# Editing an antibody against E. coli YacC

YacC is an uncharacterized protein from Escherichia coli O6:H1, and the sequence used here may be a single domain of it. The site is a mostly helical surface that mixes hydrophobic patches with charged side chains. The binder is an antibody Fv, made of VH and VL.

Target sequence: YALSESEAEDMADLTAVFVFLKNDCGYQNLPNGQIRRALVFFAQQNQWDLSNYDTFDMKALGEDSYRDLSGIGIPVAKKCKALARDSLSLLAYVK

Starting design: VH: EVQLVQSGAEVKKPGSSVKVSCKASGYTFSIYDISWVRQAPGQGLEWMGVIFLMLDGTNYAQKFQGRVTITADESTSTAYMELSSLRSEDTAVYYCARDYSTEKYYFGYWGQGTLVTVSS VL: NFMLTQPHSVSESPGKTVTISCTRSSGSITANYVQWYQQRPGSAPTTVIYEDKKRPSGVPDRFSGSIDSSSNSASLTISGLKTEDEADYYCQSEDVSNDVWVFGGGTKLTVL

Here is the predicted structure of the unmutated complex.
Amino acid sequence: YALSESEAEDMADLTAVFVFLKNDCGYQNLPNGQIRRALVFFAQQNQWDLSNYDTFDMKALGEDSYRDLSGIGIPVAKKCKALARDSLSLLAYVK
Amino acid sequence: EVQLVQSGAEVKKPGSSVKVSCKASGYTFSIYDISWVRQAPGQGLEWMGVIFLMLDGTNYAQKFQGRVTITADESTSTAYMELSSLRSEDTAVYYCARDYSTEKYYFGYWGQGTLVTVSS
Amino acid sequence: NFMLTQPHSVSESPGKTVTISCTRSSGSITANYVQWYQQRPGSAPTTVIYEDKKRPSGVPDRFSGSIDSSSNSASLTISGLKTEDEADYYCQSEDVSNDVWVFGGGTKLTVL
Repeated sequence: YALSESEAEDMADLTAVFVFLKNDCGYQNLPNGQIRRALVFFAQQNQWDLSNYDTFDMKALGEDSYRDLSGIGIPVAKKCKALARDSLSLLAYVK
Repeated sequence: EVQLVQSGAEVKKPGSSVKVSCKASGYTFSIYDISWVRQAPGQGLEWMGVIFLMLDGTNYAQKFQGRVTITADESTSTAYMELSSLRSEDTAVYYCARDYSTEKYYFGYWGQGTLVTVSS
Repeated sequence: NFMLTQPHSVSESPGKTVTISCTRSSGSITANYVQWYQQRPGSAPTTVIYEDKKRPSGVPDRFSGSIDSSSNSASLTISGLKTEDEADYYCQSEDVSNDVWVFGGGTKLTVL
């Protein structure tokens, strides 16, 4: 099965979380290569087929997700703590 | 079949710029990273930089910082490397290479190389 | 950043076995995967080993990769040498924490 629209949006959401952690949460040193491998690993664990990834405007979806994260009306420190807790462990599954 | 096809050889004067293209086919372009590597005559492989297509980012070797720009056009599955302020020591074969991925989509592929000759 | 050091050249007779070393200068060789590329004269490099020991499809099993933590090195071993194995060989590892590729200096293999 190729990616559904909702699966593509979920990929974009996760990508935006890592971008937010790097840009807004002091995790600017997270390696992009490791993040990419973790995103592909996540898709594999969910049995998502990335063969049609390029048919989506993933940059636009990711920018929308990033803007939504930035717009949530809670303190940035609380966002950063929650997002790091929920997502950084994914990096441990890839080398 | 995975292919990376590069633009043709170029002869350039010192002080000018060159932009080499790398057209990808046979795989999902944006889920891999693309690196650029050069090889001066009789010399080893020298990494220049990488574009992270999923993350929309780049990183460059310190030696080339400020002179190299790596870009991509996802609609044509094409990566580009531009090197400015060319000197004779920039005469080399320039390669694009796809980084390896997970076990399912593994291993690096290399373009055929583009000879750039810088001469006065 | 770390460096990868290879011997400049090695030679051996057809049918014999050769080992090419790749020593990492700082940090552990096991921290990042090691790749090996073969480059024949006038051609682009091709991958013969990835992720320390794995062979791409079409690479014969006489090519093998290994890691030795005690000497902080990787090795490419080619058994049953053939004249077509005469090429330059490069090890490579990614310095993941800095998003940088690192190449060894290359080894010229001569098959006499």

Residues are numbered sequentially along each chain. At the start, VH covers the target's Arg36, Val40 and Tyr53, while VL reaches Pro31, Arg37 and Lys95. All structures and binding outcomes here are computed predictions, not measurements.

## Step 1: VH Met54Gly, VL Thr30Asp and Ala31Asp

VH Met54 rests against target Arg36, Leu39, Val40 and Tyr53. The VL Thr30 backbone hydrogen-bonds to target Lys95, which VL Ala31 only grazes.

The variant scores far below the starting design and has no reliable modeled pose. Losing methionine's packing is a plausible cause, though the aspartates may contribute.

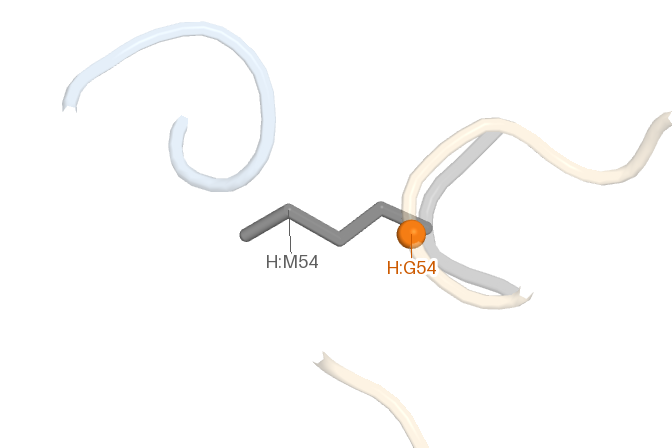
VH Met54Gly, with the old side chain gray and the new residue orange; target residues, blue elsewhere, are too distant to be drawn. The close-ups each come from a single predicted structure, whose polar contacts are dashed; some don't hold up in repeat predictions, and the text doesn't count them.

## Step 2: VH Thr28Asn, VL Asp99Leu

VH Thr28 touches target Tyr53 and hydrogen-bonds to the Ser51 backbone. VL Asp99 lies against target Pro31 and Asn32, hydrogen-bonding to the backbone of Asn32 and Gly33.

The pair is expected to reduce affinity sharply, and no dependable complex emerges. Leucine cannot replace aspartate's hydrogen bonds, but either edit could be responsible.

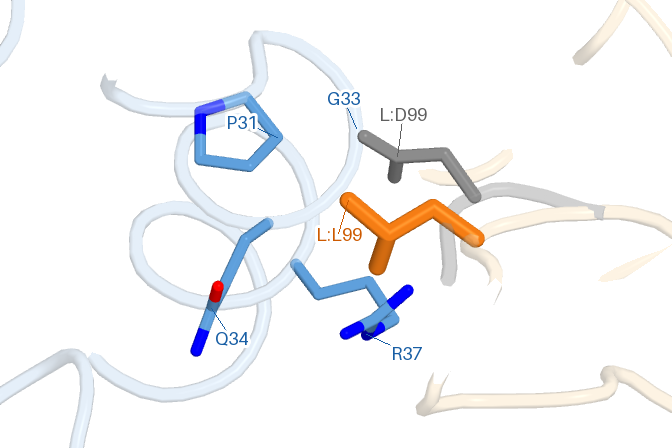
VL Asp99Leu with target Pro31, Gly33, Gln34 and Arg37.

## Step 3: VH Phe29His and Ile31Tyr, VL Asp99His

The VH Phe29 backbone bonds to target Asp54, VH Ile31 sits on target Leu50 and Tyr53, and VL Asp99 holds the target backbone at Asn32 and Gly33.

This design scores far below the current lead. Its placement is uncertain, so contacts cannot tell us which edit matters.

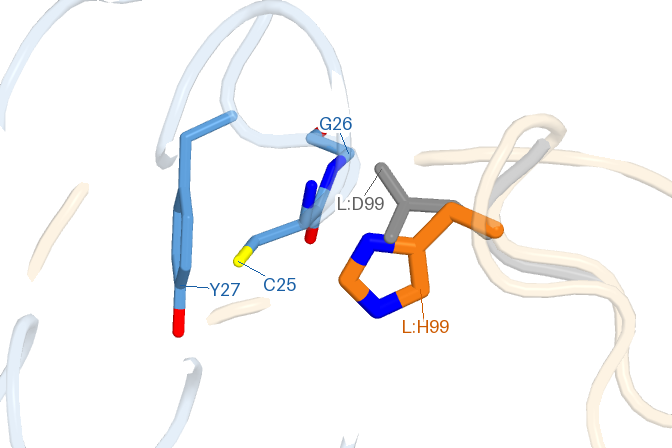
VL Asp99His with target Cys25, Gly26 and Tyr27.

## Step 4: VH Ile31Trp, VL Ala31Trp

VH Ile31 contacts target Leu50 and Tyr53, while VL Ala31 brushes target Lys95.

A large drop in affinity is predicted, with no trustworthy pose. One or both tryptophans may be too bulky for the available space.

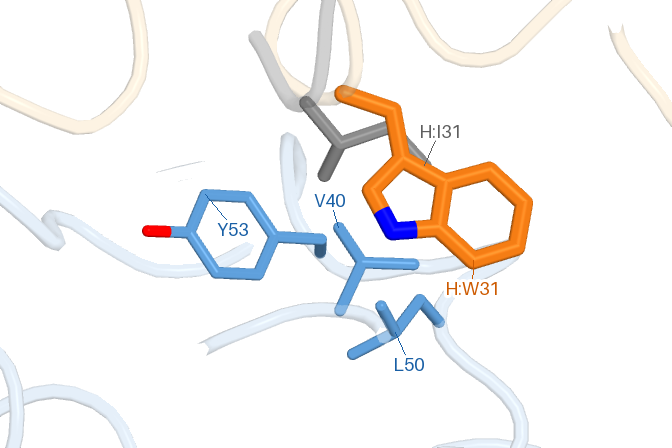
VH Ile31Trp with target Val40, Leu50 and Tyr53.

## Step 5: VL Asp99Met

Here the only edit is to VL Asp99, partner of the target's Asn32 and Gly33 backbone.

The result scores far below the current lead, and the antibody cannot be placed reliably. A carboxylate can accept hydrogen bonds from backbone NH groups at the start of a helix, a job methionine probably cannot take over.

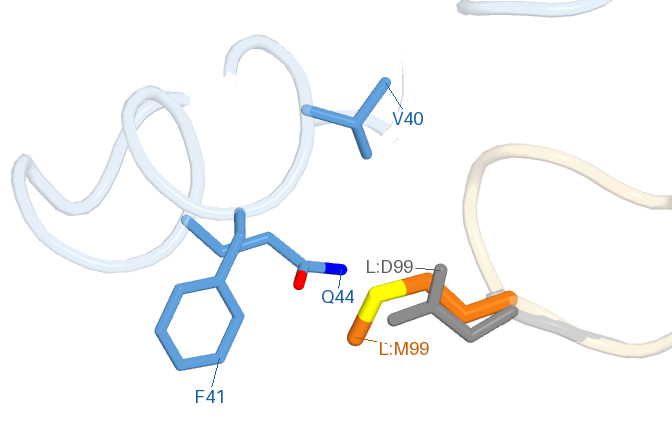
VL Asp99Met with target Val40, Phe41 and Gln44.

## Step 6: VH Ser30Phe, Phe52Ser and Met54Phe

VH Ser30 touches target Tyr53 and bonds to Asp54. VH Phe52 covers target Asn32 and Gly33, and VH Met54 fills the patch around target Leu39.

The design scores about level with the current lead and is not kept. The pose shifts: VH Phe30 meets target Lys59, VH Phe54 meets target Thr15, Arg36 and Leu39, and VH Ser52 makes little contact. Target Asp54 now bonds to VH Tyr32, so gains may offset losses.

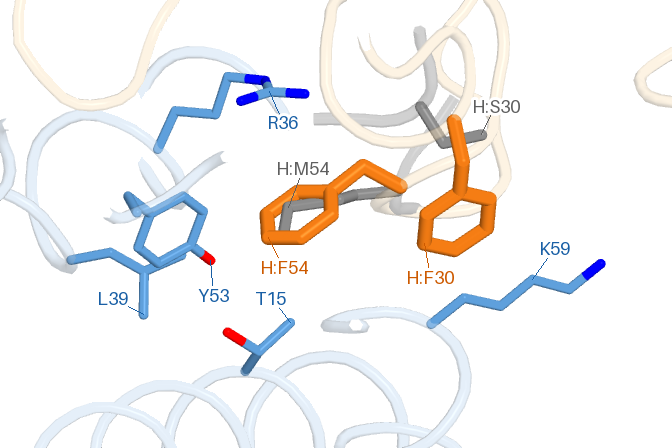
VH Met54Phe and Ser30Phe with target Thr15, Arg36, Leu39, Tyr53 and Lys59.

## Step 7: VH Thr102Trp, VL Asp99Leu

VH Thr102 touches target Val40 and hydrogen-bonds to Gln44, while VL Asp99 grips the target backbone beside Pro31.

These edits are expected to reduce affinity greatly, and the pose is unresolved. Losing the aspartate could suffice, leaving tryptophan's effect unknown.

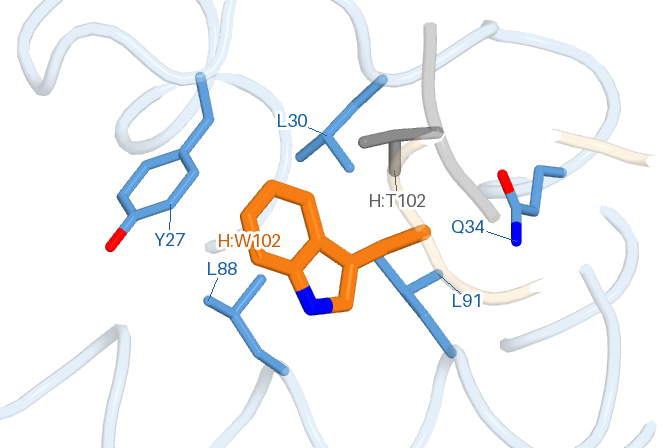
VH Thr102Trp with target Tyr27, Leu30, Gln34, Leu88 and Leu91.

## Step 8: VL Asp99Leu

Leucine alone now replaces the aspartate that bonds to target Asn32 and Gly33.

It scores far below the current lead, again without a credible pose. Since the two residues are similar in size, lost polar bonding is the likely cause. This edit could account for steps 2 and 7 by itself.

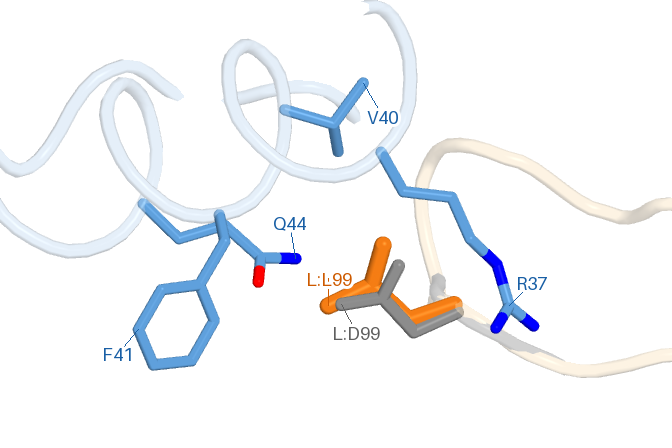
VL Asp99Leu with target Arg37, Val40, Phe41 and Gln44.

## Step 9: VL Val96Thr

VL Val96, in CDR-L3, leans on target Pro31 and Gln34.

The edit is expected to enhance affinity, and this design becomes the current lead. Threonine keeps both contacts, touches target Lys95 and hydrogen-bonds to its backbone. It probably helps by adding a hydroxyl while preserving valine's compact, branched shape.

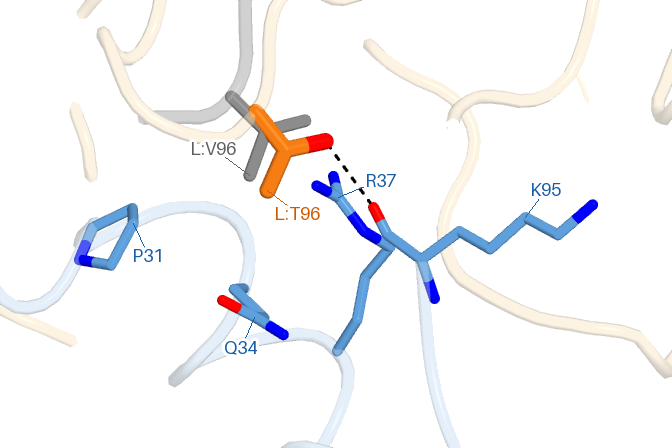
VL Val96Thr with target Pro31, Gln34, Arg37 and Lys95.

## Step 10: VH Thr28Ser and Phe52Tyr, VL Ala31Thr

In the current lead, VH Thr28 bonds to the target backbone at Leu50 and Ser51 and touches Tyr53. VH Phe52 covers target Asn32 and Gly33, and VL Ala31 skims target Lys95.

The combination scores below the current lead. VH Ser28 keeps the bonds but loses Tyr53, VH Tyr52 preserves the ring's contacts, and the VL Thr31 backbone bonds to Lys95. Elsewhere, target Arg36 loses contacts, including its salt bridge with VH Asp99, which may explain the decline.

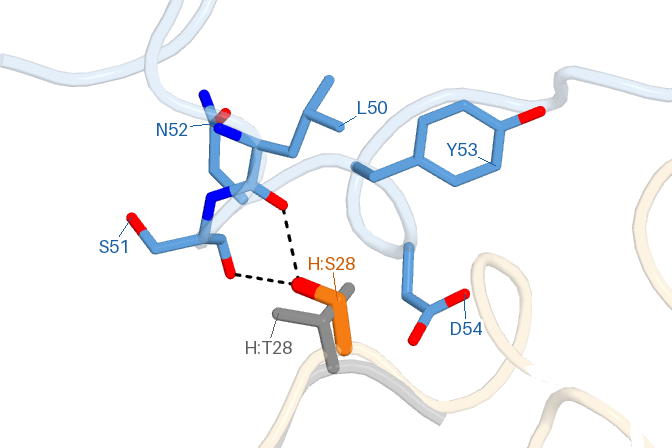
VH Thr28Ser with target Leu50, Ser51, Tyr53 and Asp54.

## Step 11: VH Tyr32Asp, VL Asn32Glu and Tyr33Trp

VH Tyr32 has only glancing contact with target Arg36. VL Tyr33 lies against target Lys95, which VL Asn32 scarcely reaches.

Predicted affinity falls steeply. VH Asp32 gains a salt bridge to Arg36, and the VL residues meet Lys95 much as before. However, VH Ile31, Asp33 and Leu55 lose contacts with Arg36, suggesting that the new charge pair comes at the cost of the surrounding fit.

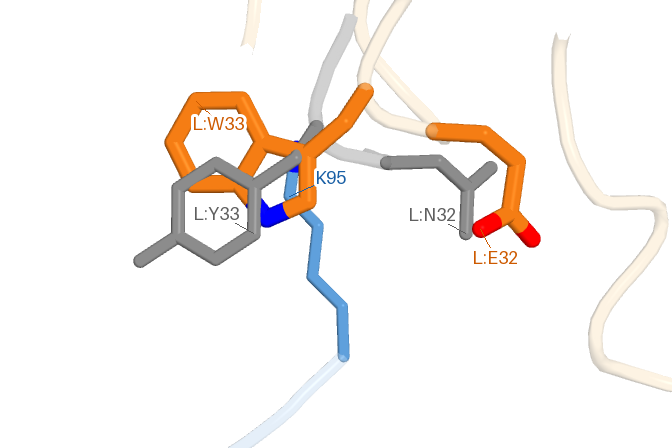
VL Tyr33Trp and Asn32Glu with target Lys95.

## Step 12: VH Leu55Phe

VH Leu55, in CDR-H2, nestles against target Asn32, Ile35 and Arg36.

The variant scores below the current lead. Phenylalanine keeps those neighbors and adds target Thr15 and Leu39, while VH Thr28 loses its bond to target Ser51. The contacts do not clearly explain the result.

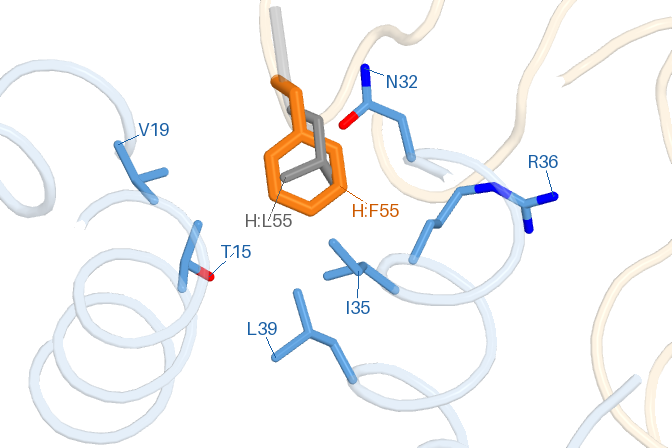
VH Leu55Phe with target Thr15, Asn32, Ile35, Arg36 and Leu39.

## Step 13: VH Phe52Leu and Ser101Tyr

VH Phe52 spans target Asn32 and Gly33, whereas VH Ser101 has no consistent target partner.

The pair is expected to reduce affinity substantially. VH Tyr101 reaches target Val40, but VH Leu52 loses Gly33. The salt bridge from VH Asp99 to target Arg36 also disappears, and VH Glu74 approaches the like-charged target Asp54. Poorer packing and electrostatics may both contribute.

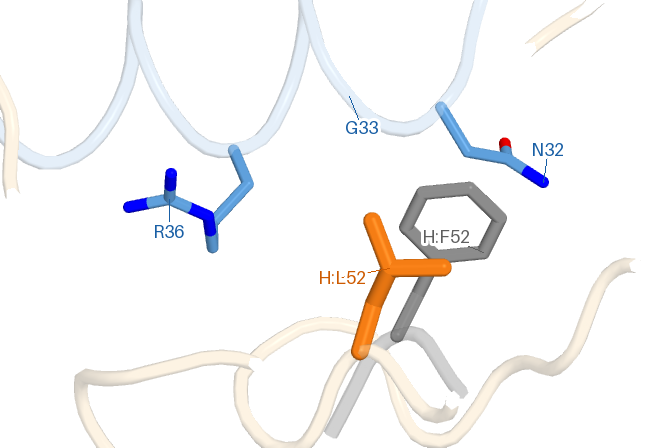
VH Phe52Leu with target Asn32, Gly33 and Arg36.

## Step 14: VH Phe52Ser, VL Glu94Tyr and Asp99Trp

VH Phe52 and VL Asp99 both engage target Asn32 and Gly33, and VL Glu94 forms a salt bridge with target Arg37.

This design scores far below the current lead and yields no convincing pose. That fits the earlier Asp99 replacements, though the other edits cannot be judged separately.

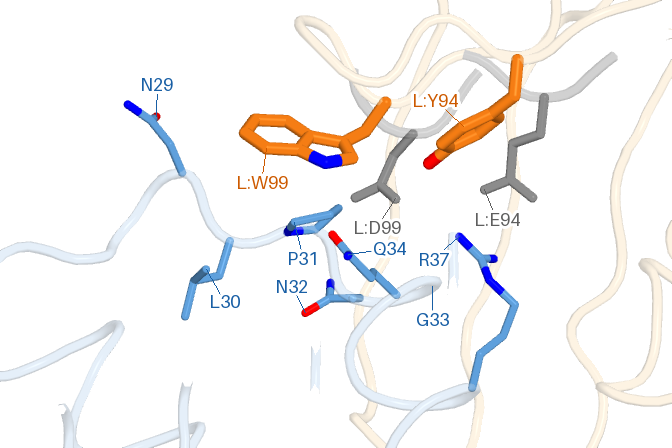
VL Asp99Trp and Glu94Tyr with target Pro31, Asn32, Gly33 and Arg37.

## Step 15: VL Tyr33Ser

The VL Tyr33 ring rests on target Lys95.

Predicted affinity is essentially unchanged, and the current lead stays. Serine hardly reaches the lysine, and a few VH contacts with target Arg36 and Arg37 drop away. The ring therefore seems to contribute little.

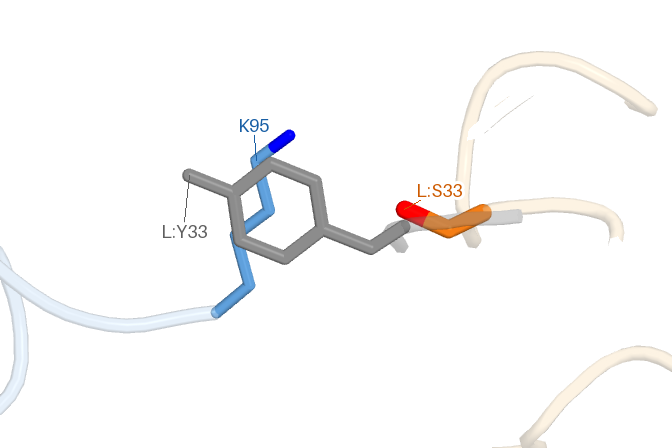
VL Tyr33Ser with target Lys95.

## Step 16: VL Thr96Tyr

VL Thr96 touches target Pro31, Gln34 and Lys95, and bonds to the Lys95 backbone.

Tyrosine scores below the current lead. It retains that bond and adds one to target Arg37, but gives up Gln34, while VH Phe52 loses target Gly33. The larger ring may disturb the neighboring fit more than an extra bond can repay.

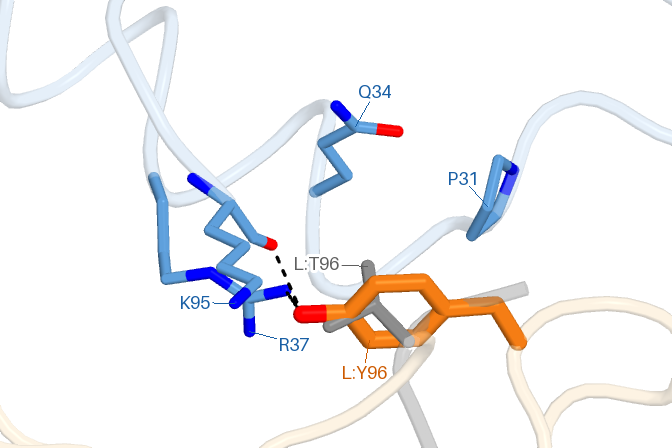
VL Thr96Tyr with target Pro31, Gln34, Arg37 and Lys95.

## Step 17: VH Ile31Val and Tyr100Phe, VL Thr96Ile

VH Ile31 touches target Leu50 and Tyr53, and its backbone bonds to target Arg36, which VH Tyr100 grazes. VL Thr96 bonds to the target's Lys95 backbone.

Together the edits are expected to reduce affinity. VH Val31 keeps the packing, but the Arg36 bond passes to the VH Phe100 backbone. VL Ile96 touches Lys95 without a hydrogen bond, and salt bridges to target Arg36 and Lys59 vanish. These polar losses are plausible causes.

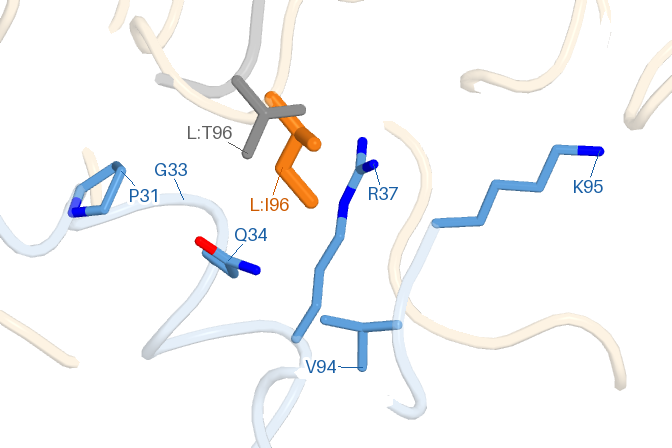
VL Thr96Ile with target Gly33, Gln34, Arg37 and Lys95.

## Step 18: VH Thr28Ser, Leu55Phe and Thr102Leu

VH Thr28 bonds to the target backbone at Leu50 and Ser51. VH Leu55 contacts target Asn32, Ile35 and Arg36, and VH Thr102 now touches target Arg37 and Val40.

The trio scores above the current lead and replaces it. VH Leu102 reaches target Tyr53, VH Phe55 meets target Val19, Asn32 and Ile35, and VH Ser28 touches target Asp54, which loses its bonds to the CDR-H1 backbone. VH Glu103 gains target Val40 and Leu50.

New hydrophobic packing by CDR-H3 may drive the gain. Leu55Phe alone scores below its parent, so context matters, and no single edit can take the credit.

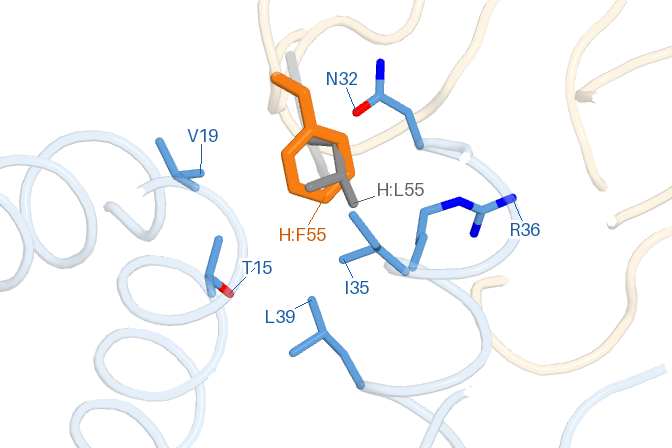
VH Leu55Phe with target Val19, Asn32, Ile35 and Arg36.

## Step 19: VH Leu102Ile, VL Ser97Asp

VH Leu102 lies against target Tyr53, and VL Ser97 only brushes target Pro31 and Gln34.

The pair is expected to enhance affinity and is carried forward. VH Ile102 contacts target Arg36, Leu50 and Tyr53, while VL Asp97 hydrogen-bonds to Gln34. VH Tyr32 also gains a bond to target Asp54. Isoleucine's branching may fit this patch better, the new bonds may help, or both.

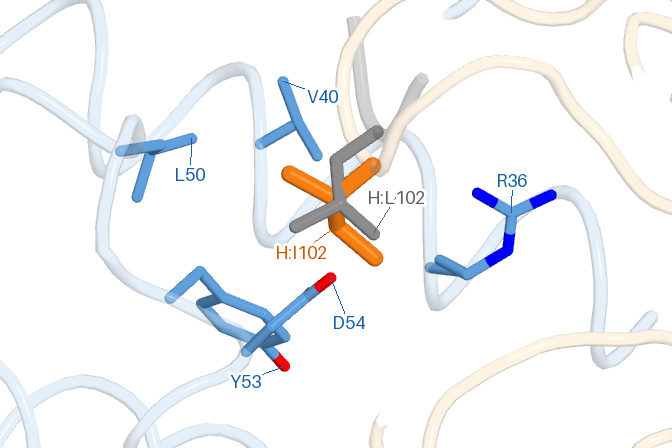
VH Leu102Ile with target Arg36, Val40, Leu50, Tyr53 and Asp54.

## The resulting design

The best design comes from step 19 and scores far above the start, with a confidently modeled interface. It carries VH Thr28Ser, Leu55Phe and Thr102Ile, plus VL Val96Thr and Ser97Asp.

Final sequence: VH: EVQLVQSGAEVKKPGSSVKVSCKASGYSFSIYDISWVRQAPGQGLEWMGVIFLMFDGTNYAQKFQGRVTITADESTSTAYMELSSLRSEDTAVYYCARDYSIEKYYFGYWGQGTLVTVSS VL: NFMLTQPHSVSESPGKTVTISCTRSSGSITANYVQWYQQRPGSAPTTVIYEDKKRPSGVPDRFSGSIDSSSNSASLTISGLKTEDEADYYCQSEDTDNDVWVFGGGTKLTVL

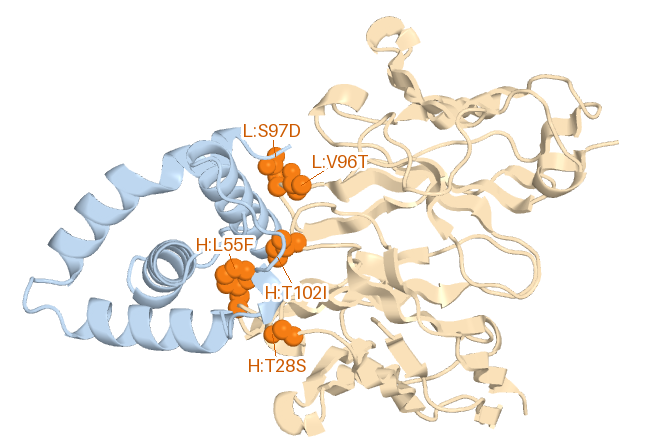
The whole final complex, with YacC pale blue, the antibody pale orange and side chains that differ from the start as orange spheres.

## What YacC wants from a binder

The predictions most clearly favor keeping VL Asp99 against the target backbone at Asn32 and Gly33. Every design that replaces it scores far lower, including two single edits. Nearby, they favor a small polar residue at VL 96, where threonine scores above valine and tyrosine. In the final model it touches target Arg37 and no longer bonds to Lys95, so its exact role may depend on the pose.

The favored design also pairs the target's positive charges with acids. Arg36 meets VH Asp33 and Asp99, Arg37 meets VL Glu94, Lys59 meets VH Asp56 and Glu74, and Lys95 meets VL Asp52. Lost Arg36 contacts often accompany lower predicted affinity, though simply adding acids is no guarantee of improvement.

For packing, the best model places branched, hydrophobic VH Ile102 on target Leu50 and Tyr53, aromatic VH Phe52 over target Asn32 and Gly33, and VH Phe55 by target Val19 and Ile35. Support for Ile102 and Phe55 comes only from combined edits, as does support for VL Asp97 beside target Gln34. The ring of VL Tyr33 appears dispensable.

The predictions argue against hydrophobic replacements at VL 99, a large ring at VL 96 and, less certainly, bulky aromatics at VH 31 or glycine at VH 54. They tend to favor added contacts only when the backbone bonds and salt bridges around target Asn32 to Arg37 survive.